# Side-chain chemistry at an antibody interface with a GYD domain

A charged helical surface poses an awkward chemical problem: its side chains are already well solvated, so a binder must replace the water it displaces with suitable partners. The target here, a GYD domain superfamily protein, presents such a surface, with lysines, arginines and glutamates interspersed with a few hydrophobic residues. All structures and changes in binding described here are computational predictions, not measurements.

Target sequence: MGTYVILSTLTDEGRKTIKEKPSRILEVNKELEKMGVKVKEQYALLGPYDFVSIVDAKDNETIMKMSVELGSRGSVQLLTLAGLPVADFVKKIK

Starting antibody Fv: VH: EVQLVESGGGLVQPGGSLRLSCEASEIAFLGIYMNWVRQAPGKGLEWVSIIMSFDFTDYADSVKGRFTISRDNSKNTMYLQMNSLRAEDTAVYYCARQYGLLGFQFWGQGTLVTVSS VL: QSVLTQPPSVSAAPGQKVTISCSGSSSNIGVLGVSWYQQLPGTAPKLLIYDDDDRPSGIPDRFSGSKSGTSATLGITGLQTGDEADYYCGTLFTDDDPGVFGGGTKLTVL

Here is the predicted structure of the unmutated complex.
């Protein structure tokens, strides 16, 4: 089980969808859970990214499969960072 | 224009097994999810199972551990393996094709499964 | 029992308008797109409405959908005897299941 930070940028098509139905973001989160990607926290952003999501997934392969599926829709582009909770990081660096 | 044809239904005793098939007329691609939906005689629609991209699957609680969904993309065919059948599994089983978060746009004609002593 | 509640039946005369309600919760209808399905006697369901208010190609505009809060509504105007059917609301990717349907509403055209 790993922690990932996903920065999302809406495409023009994605922005049209969110304008019409902003709750689509929450629908996608529920769909991702069925792909083994659990959204723990999520924020809408100002700046070069539109959303940040903190997610848990089994492994990199699960995240890669989700990224291909979601990206193929043409609504969003993802930048994914693998992470470690700071408490765990502190323990490991000792 | 998508056509879906179910087969494999029949009469089976409790505890028995059946395998249902759903043959599609068109090739599936990313974002196309396949579903089984059942309807007991005189009752409403009940979702049973989904197979998503990369063979991610889910099941209704009532069938978890007994039913297995799968597919063979080379044959444009989806399957539902039903084991440990119970009387409450008696229903018409429909396959239904879903595009992303949009509803079930295409349905087959259904195949009847009867579980009776 | 379904987590989406529909009236068991509704009726109206030919040419009239009828509405069918679908009540849910903040965790389903409140955040998820609602679909409506028509099931004519002896046939498979047919998609009438998706994403709360969108019609697939081939569905006449006398069928309409709307949503307010945790309740969705199917409207049918200019009722015809061929509209006599069972109608189901549904959502995808609920907390428990990738799909859920209401209990269904039988429409009688008198």
């Amino acid at each position: 089980m790993g922690t990932y930070v996903i920065l999302s940028t809406l495409t023009d098509e994605g922005r049209k969808t969110i304008k019409e139905k902003p709750s689509r973001i929450l629908e996608v989160n529920k769909e991702l859970e069925k792909m083994g990607v659990k959204v723990k926290e999520q924020y809408a952003l100002l700046g070069p990214y539109d959303f940040v999501s903190i997610v848990d997934a089994k492994d990199n392969e699960t995240i890669m499969k989700m990224s291909v599926e979601l990206g193929s829709r043409g609504s969003v582009q993802l930048l994914t960072l693998a992470g470690l909770p700071v408490a765990d990081f502190v323990k490991k660096i000792k | 224009e998508v056509q879906l044809v179910e087969s494999g239904g029949g009469l089976v005793q409790p505890g028995g097994s059946l395998r249902l098939s759903c043959e599609a007329s068109e090739i599936a691609f990313l974002g196309i999810y396949m579903n089984w939906v059942r309807q007991a005689p005189g009752k409403g629609l009940e979702w049973v199972s989904i197979i998503m991209s990369f063979d991610f699957t889910d099941y209704a609680d009532s069938v978890k551990g007994r039913f297995t969904i799968s597919r063979d993309n080379s044959k444009n065919t989806m399957y539902l393996q039903m084991n440990s059948l119970r009387a409450e599994d008696t229903a018409v089983y429909y396959c239904a094709r879903q595009y992303g978060l949009l509803g079930f746009q295409f349905w087959g004609q259904g195949t009847l499964v009867t579980v009776s002593s | 029992q379904s987590v989406l509640t529909q009236p068991p039946s509704v009726s109206a005369a030919p040419g009239q308008k009828v509405t069918i309600s679908c009540s849910g919760s903040s965790s389903n209808i409140g955040v998820l797109g609602v679909s409506w399905y028509q099931q004519l006697p002896g046939t498979a369901p047919k998609l009438l409405i998706y994403d709360d208010d969108d019609r697939p190609s081939g569905i006449p505009d006398r069928f309409s959908g709307s949503k307010s809060g945790t309740s969705a509504t199917l409207g049918i105007t200019g009722l015809q005897t061929g509209d006599e059917a069972d109608y189901y609301c549904g959502t995808l990717f609920t907390d428990d299941d990738p799909g859920v349907f209401g209990g269904g509403t039988k429409l009688t055209v008198l």

Numbering is sequential along each chain and follows no antibody scheme. Binder residues carry the prefix VH or VL, and unprefixed residues belong to the target.

In the starting model, VH Y33 and VH S53 hydrogen-bond to E69, while VH M52, VH F54 and VH F56 together cover K34, M35, K65 and V68. CDR-H3 and the VL loops meet the stretch from K21 to K34.

## VH Y33L and VL L32M

As for VH Y33L with VL L32M, the binder is predicted to end up binding far worse. In CDR-H1, VH Y33 hydrogen-bonds to E31, E69 and R73, which leucine cannot do. In CDR-L1, VL L32 rests against E27 and K30. The variant has no reliable pose, but losing the hydroxyl among these charges is a plausible cause.

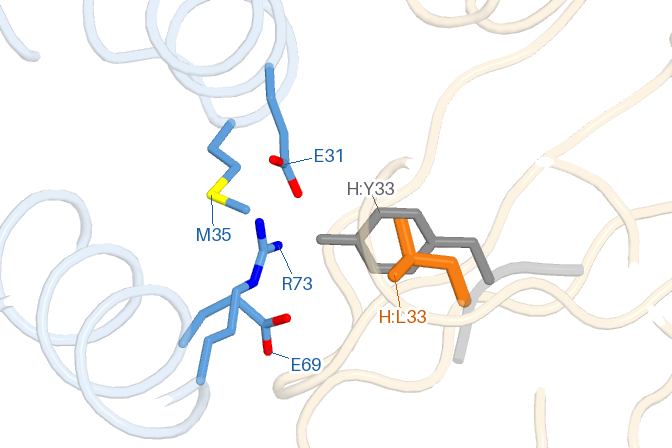
VH Y33L beside target E31, M35, E69 and R73, with the old side chain gray, the new one orange and target residues blue. Dashes in these pictures mark polar contacts in a single prediction; the description keeps to bonds found in a majority of the models.

## VH L30Y, VH L101F and VL D51I

Where VH L30Y, VH L101F and VL D51I are made, predicted affinity drops sharply. VH L30 originally touches S72, and VH L101 lies against R24, E27, V28 and E31. VL D51, in CDR-L2, forms a salt bridge with R24. Aromatic rings may crowd the leucine sites and isoleucine cannot pair with arginine, but the model is too uncertain to separate these effects.

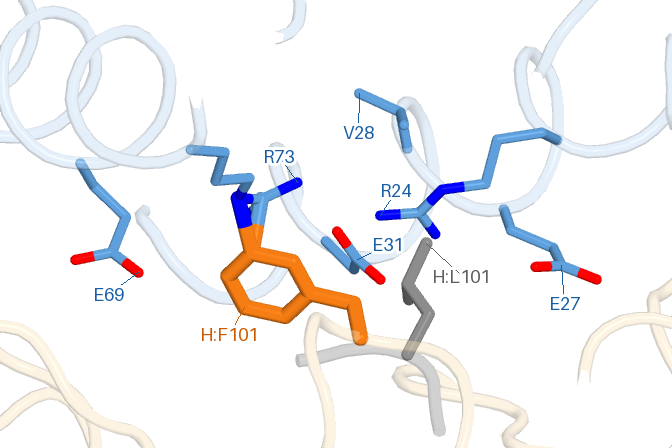
VH L101F with target R24, E27, V28, E31, E69 and R73.

## VH F54I and VL F93Y

VH F54I with VL F93Y is a large predicted loss for binding. VH F54 in CDR-H2 covers K65 and V68, and VL F93 in CDR-L3 covers K30, E31 and K34. Flat rings suit the aliphatic stems of long charged side chains. Removing one ring or adding a hydroxyl to the other may spoil that fit, although no dependable pose emerges.

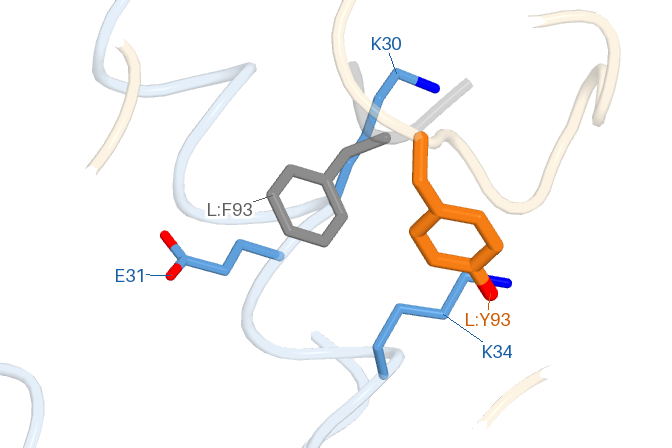
VL F93Y, overlaid on the earlier pose, with target K30, E31 and K34.

## VH L30F, VH Y33Q and VL P98R

For VH L30F, VH Y33Q and VL P98R, the computed verdict is strongly destabilizing for binding. The new contacts are unresolved. Glutamine can hydrogen-bond but may lack the reach and rigidity of VH Y33. Arginine puts a positive charge where VL P98 touches K34, and phenylalanine adds bulk near S72.

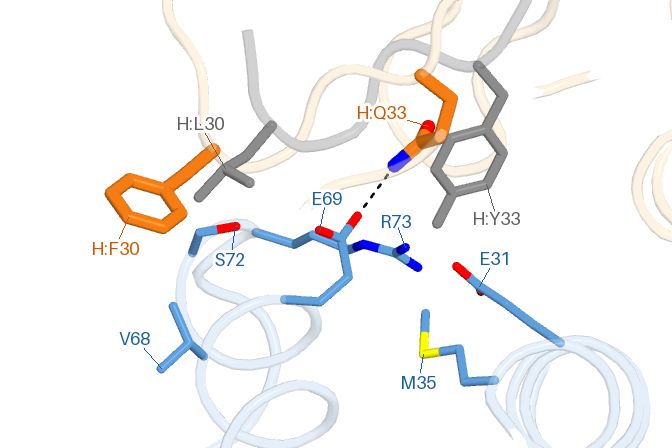
VH Y33Q and VH L30F with target E31, M35, V68, E69, S72 and R73.

## VH S53N, VH F54Q and VL V31Y

Given VH S53N, VH F54Q and VL V31Y, the variant is expected to fall far short of the best design so far. It cannot be placed with confidence. Asparagine may disturb the hydrogen bond from VH S53 to E69, glutamine offers V68 less nonpolar surface, and tyrosine greatly enlarges the side chain facing L26.

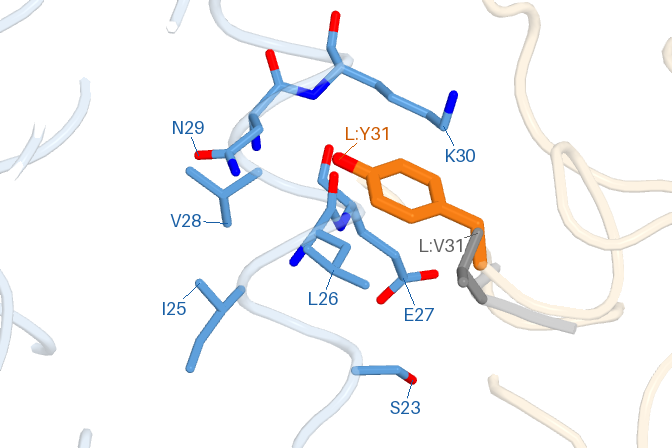
VL V31Y, overlaid on the earlier pose, near target S23, L26, E27 and K30.

## VH F56Y, VL S27N and VL L32F

With VH F56Y, VL S27N and VL L32F, modelled affinity falls steeply. VH F56 sits against M35 and K65, where a hydroxyl could be costly to bury. VL S27 only grazes K30, while a ring replacing VL L32 may fit poorly against E27 and K30. Without a settled pose, these remain conjectures.

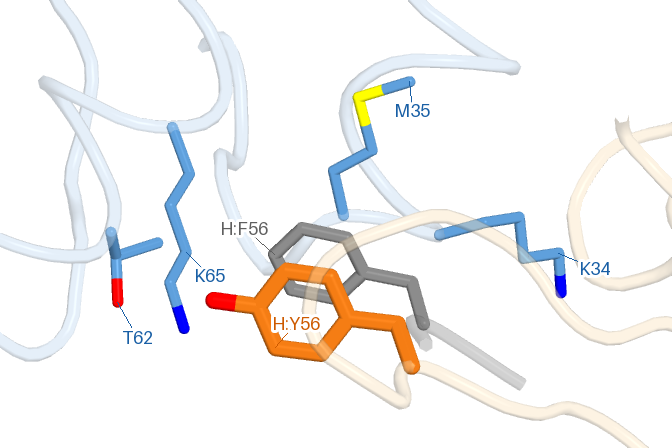
VH F56Y, overlaid on the earlier pose, with target K34, M35, T62 and K65.

## VL L32N and VL D51W

As for VL L32N with VL D51W, predicted binding ends up much weaker. Asparagine shortens and polarizes the surface offered to E27 and K30. Tryptophan removes the charge paired with R24 and adds bulk beside K21. Either could explain why the model finds no convincing arrangement.

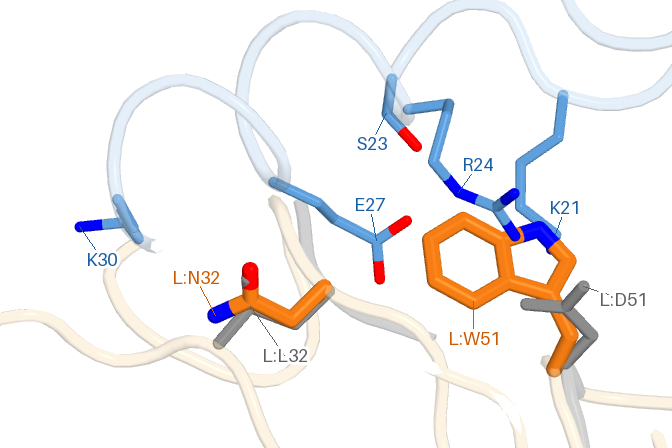
VL D51W and VL L32N, overlaid on the earlier pose, with target K21, S23, R24, E27 and K30.

## VH S53R, VH F54I and VL D51G

Where VH S53R, VH F54I and VL D51G are made, computed affinity drops a long way, and the pose is uncertain. Arginine could complement E69 but may be too long for the serine's place. The ring over K65 and V68 is again removed. Glycine adds no bulk, so any harm at VL 51 more likely reflects the lost salt bridge or a looser loop.

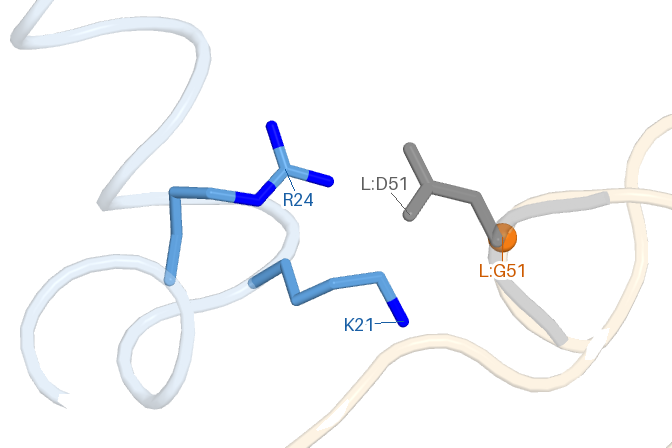
VL D51G, overlaid on the earlier pose, with target K21 and R24.

## VH M34S and VL D95S

VH M34S with VL D95S is a predicted loss for binding, though a milder one than the preceding losses. Serine cannot keep the salt bridge from VL D95 to K30. VH M34 makes no persistent target contact, so its replacement might act through the support of CDR-H1. The variant's own contacts remain undetermined.

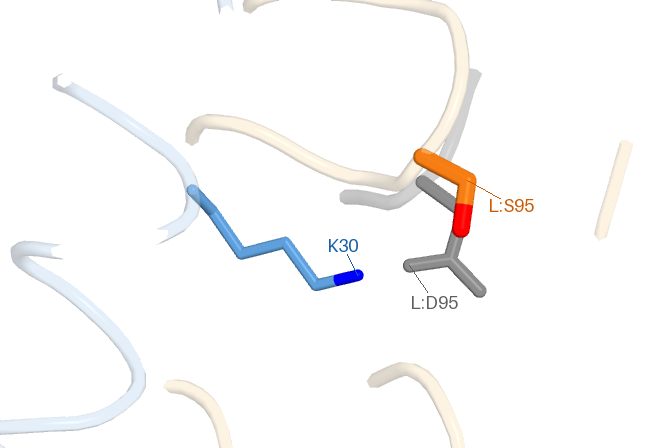
VL D95S with target K30.

## VH F54N and VL D51R

For VH F54N with VL D51R, the predicted verdict is heavily destabilizing for binding. Asparagine gives up the aromatic cover of K65 and V68, and arginine reverses the charge facing K21 and R24. Repulsion is a reasonable inference, though no trustworthy pose supports it. The starting Fv remains the best design so far.

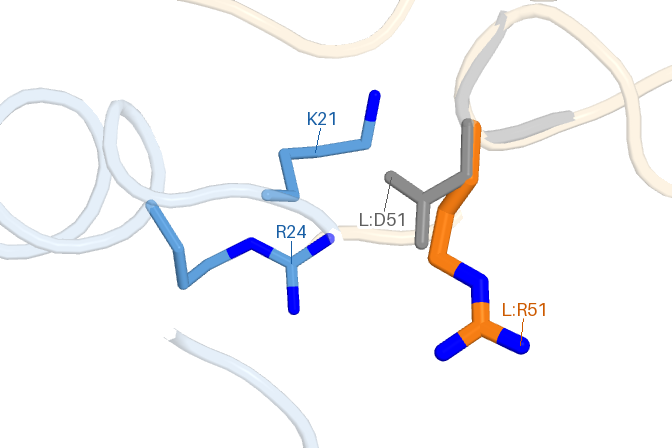
VL D51R, overlaid on the earlier pose, with target K21 and R24.

## VH L101P and VL G33L

Given VH L101P and VL G33L, the variant is expected to surpass the best design so far. Leucine at VL 33 keeps the glycine's backbone hydrogen bond to E27 and adds side-chain contact with K21, R24 and E27. Proline at VH 101 still meets R24 and E27 but relinquishes V28 and E31.

Elsewhere, VL D54 gains a salt bridge with K21, VH Y33 settles against E69, and VL D51 no longer lies close to the like-charged E27. The shorter proline may make room for the new leucine, although neither is tested alone. Both substitutions are carried forward.

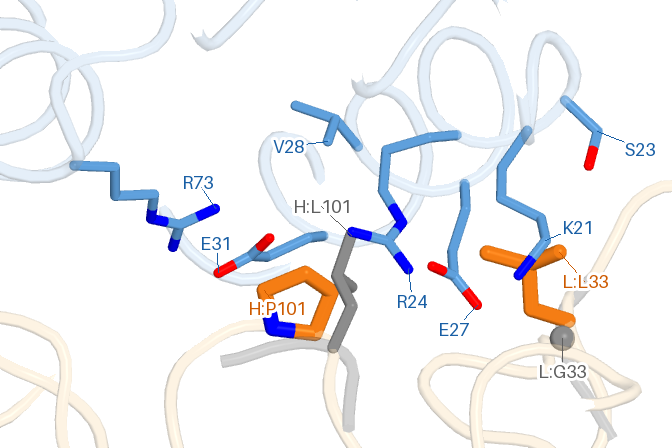
VH L101P and VL G33L with target K21, S23, R24, E27, V28, E31 and R73.

## VH D55G and VH G100Y

With VH D55G and VH G100Y, predicted affinity stays about where it was. VH 55 has no lasting target contact before or after. VH G100 only brushes E31 and R73, whereas tyrosine lies against R24 and R73. Meanwhile, VL L33 loses its hold on E27, including the backbone hydrogen bond, perhaps offsetting the new contact. Neither substitution is kept.

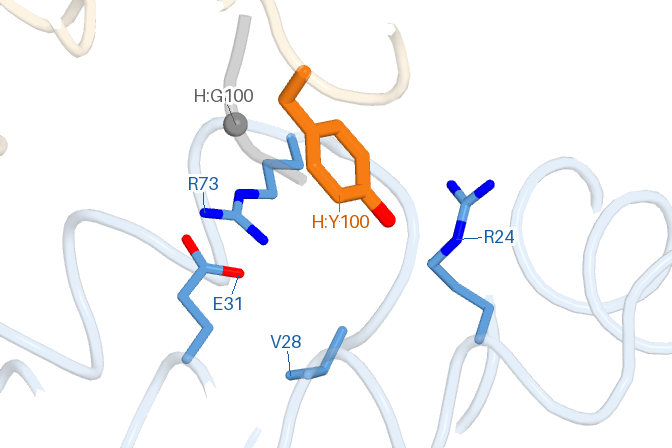
VH G100Y with target R24, V28, E31 and R73.

## VL L32H and VL L33I

As for VL L32H with VL L33I, the binder is modelled as binding far worse, with no reliable placement. Histidine brings a polar ring to E27 and K30. Isoleucine branches nearer the backbone than leucine, which could upset the fit against K21, R24 and E27.

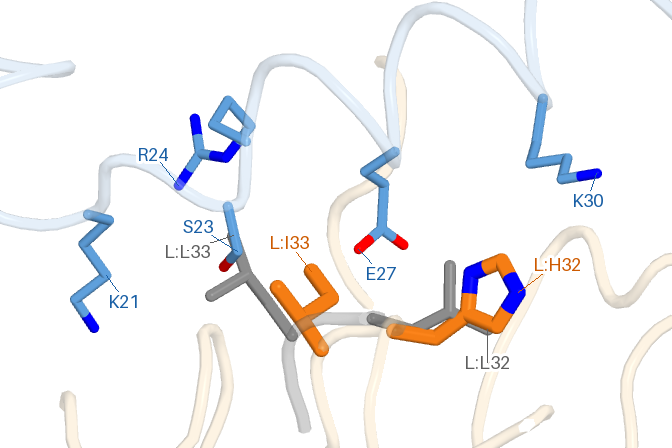
VL L33I and VL L32H, with target K21, S23, R24, E27 and K30.

## VH G100Y, VL D54K and VL L92K

Where VH G100Y, VL D54K and VL L92K are made, predicted affinity declines. The tyrosine hydrogen-bonds to R24 and touches R73. VL K54 trades the aspartate's salt bridge with K21 for one with E20. VL K92, replacing a leucine without steady target contact, pairs with E27 but also approaches the like-charged R24.

VH P101 loses contact with R24, and VL L33 loses its hydrogen bond to E27. The new ion pairs apparently fail to compensate, and the variant is set aside.

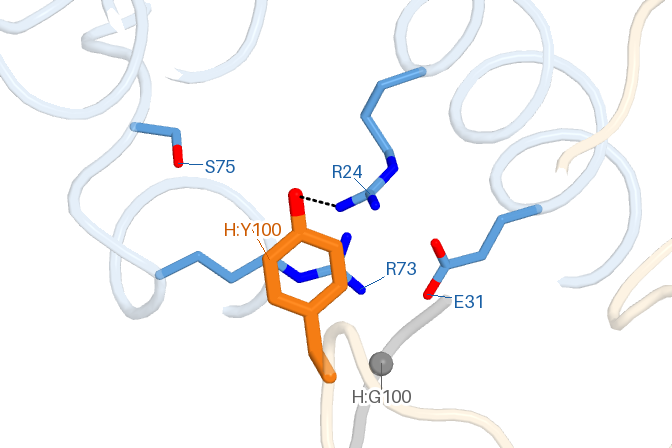
VH G100Y with target R24, E31, R73 and S75.

## VH A28N and VL L92K

VH A28N with VL L92K is a predicted gain for binding. VH 28 makes no steady target contact as either residue. VL K92 now leans against E27 and forms a salt bridge with it, without the close approach to R24. K34 also gains contact with VH D58 and backbone hydrogen bonds with VL T94 and VL D95.

The lysine is the likelier contributor, which suggests that the previous loss arose from VL D54K or from that particular combination. Both substitutions are carried forward.

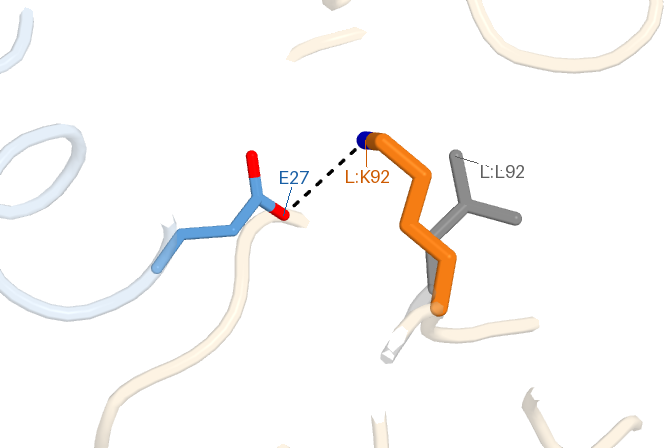
VL L92K with target E27.

## VH Y99P, VH G100Y and VL V31Q

For VH Y99P, VH G100Y and VL V31Q, the computed verdict is stabilizing for binding. VH Y100 hydrogen-bonds to R24 and rests on R73, where glycine had no steady contact. VL Q31 preserves the valine's contact with L26, and VH 99 remains without a stable target partner. VL L33 gains S23 but loses its hydrogen bond to E27, while VH P101 releases R24.

VH G100Y has now accompanied neutral, worse and better predictions, so its value appears to depend on context. The adjacent proline may shape CDR-H3 to suit it, but the contacts do not establish this. All three substitutions are kept.

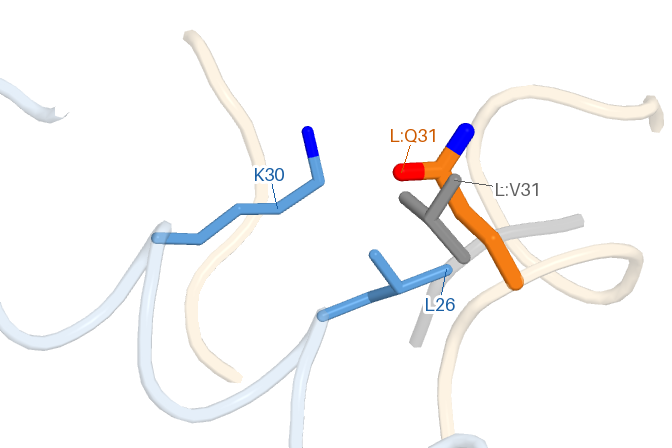
VL V31Q with target L26 and K30.

## What the target asks of a binder

This last variant is the best design overall, with a confidently modelled interface and far better predicted binding than the start. It carries VH A28N, VH Y99P, VH G100Y, VH L101P, VL V31Q, VL G33L and VL L92K.

Final sequence: VH: EVQLVESGGGLVQPGGSLRLSCEASEINFLGIYMNWVRQAPGKGLEWVSIIMSFDFTDYADSVKGRFTISRDNSKNTMYLQMNSLRAEDTAVYYCARQPYPLGFQFWGQGTLVTVSS VL: QSVLTQPPSVSAAPGQKVTISCSGSSSNIGQLLVSWYQQLPGTAPKLLIYDDDDRPSGIPDRFSGSKSGTSATLGITGLQTGDEADYYCGTKFTDDDPGVFGGGTKLTVL

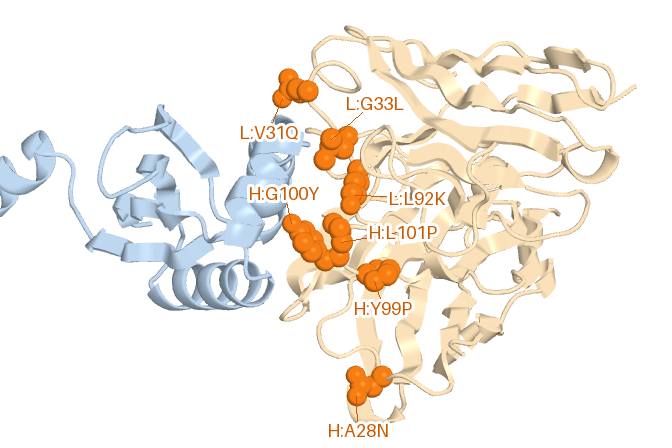
The final complex, with the target pale blue, the binder pale orange and side chains that differ from the start as orange spheres.

Because substitutions were always combined, the preferences of individual positions are inferred. The predictions favor tyrosine at VH 33 to hydrogen-bond with E31 and R73, and a small hydroxyl side chain at VH 53 for E69. They favor retaining the hydrophobic cover of VH M52, VH F54, VH F56 and VL F93, with leucines at VL 32 and VL 33 along the stems of the charged residues from K21 to K30. Tyrosine at VH 100 can span R24 and R73 in a suitable loop.

Charges are best matched locally, with aspartates at VL 51, VL 53 and VL 54 for K21 and R24, at VL 95 for K30 and at VH 58 for K34, and lysine at VL 92 beside E27. The predictions disfavor combinations that remove or reverse these acidic charges, or that replace VH Y33, VH F54 or VL L32, even with similar residues. Every predicted gain instead includes a longer side chain at a position that previously offered the target little or no side-chain contact.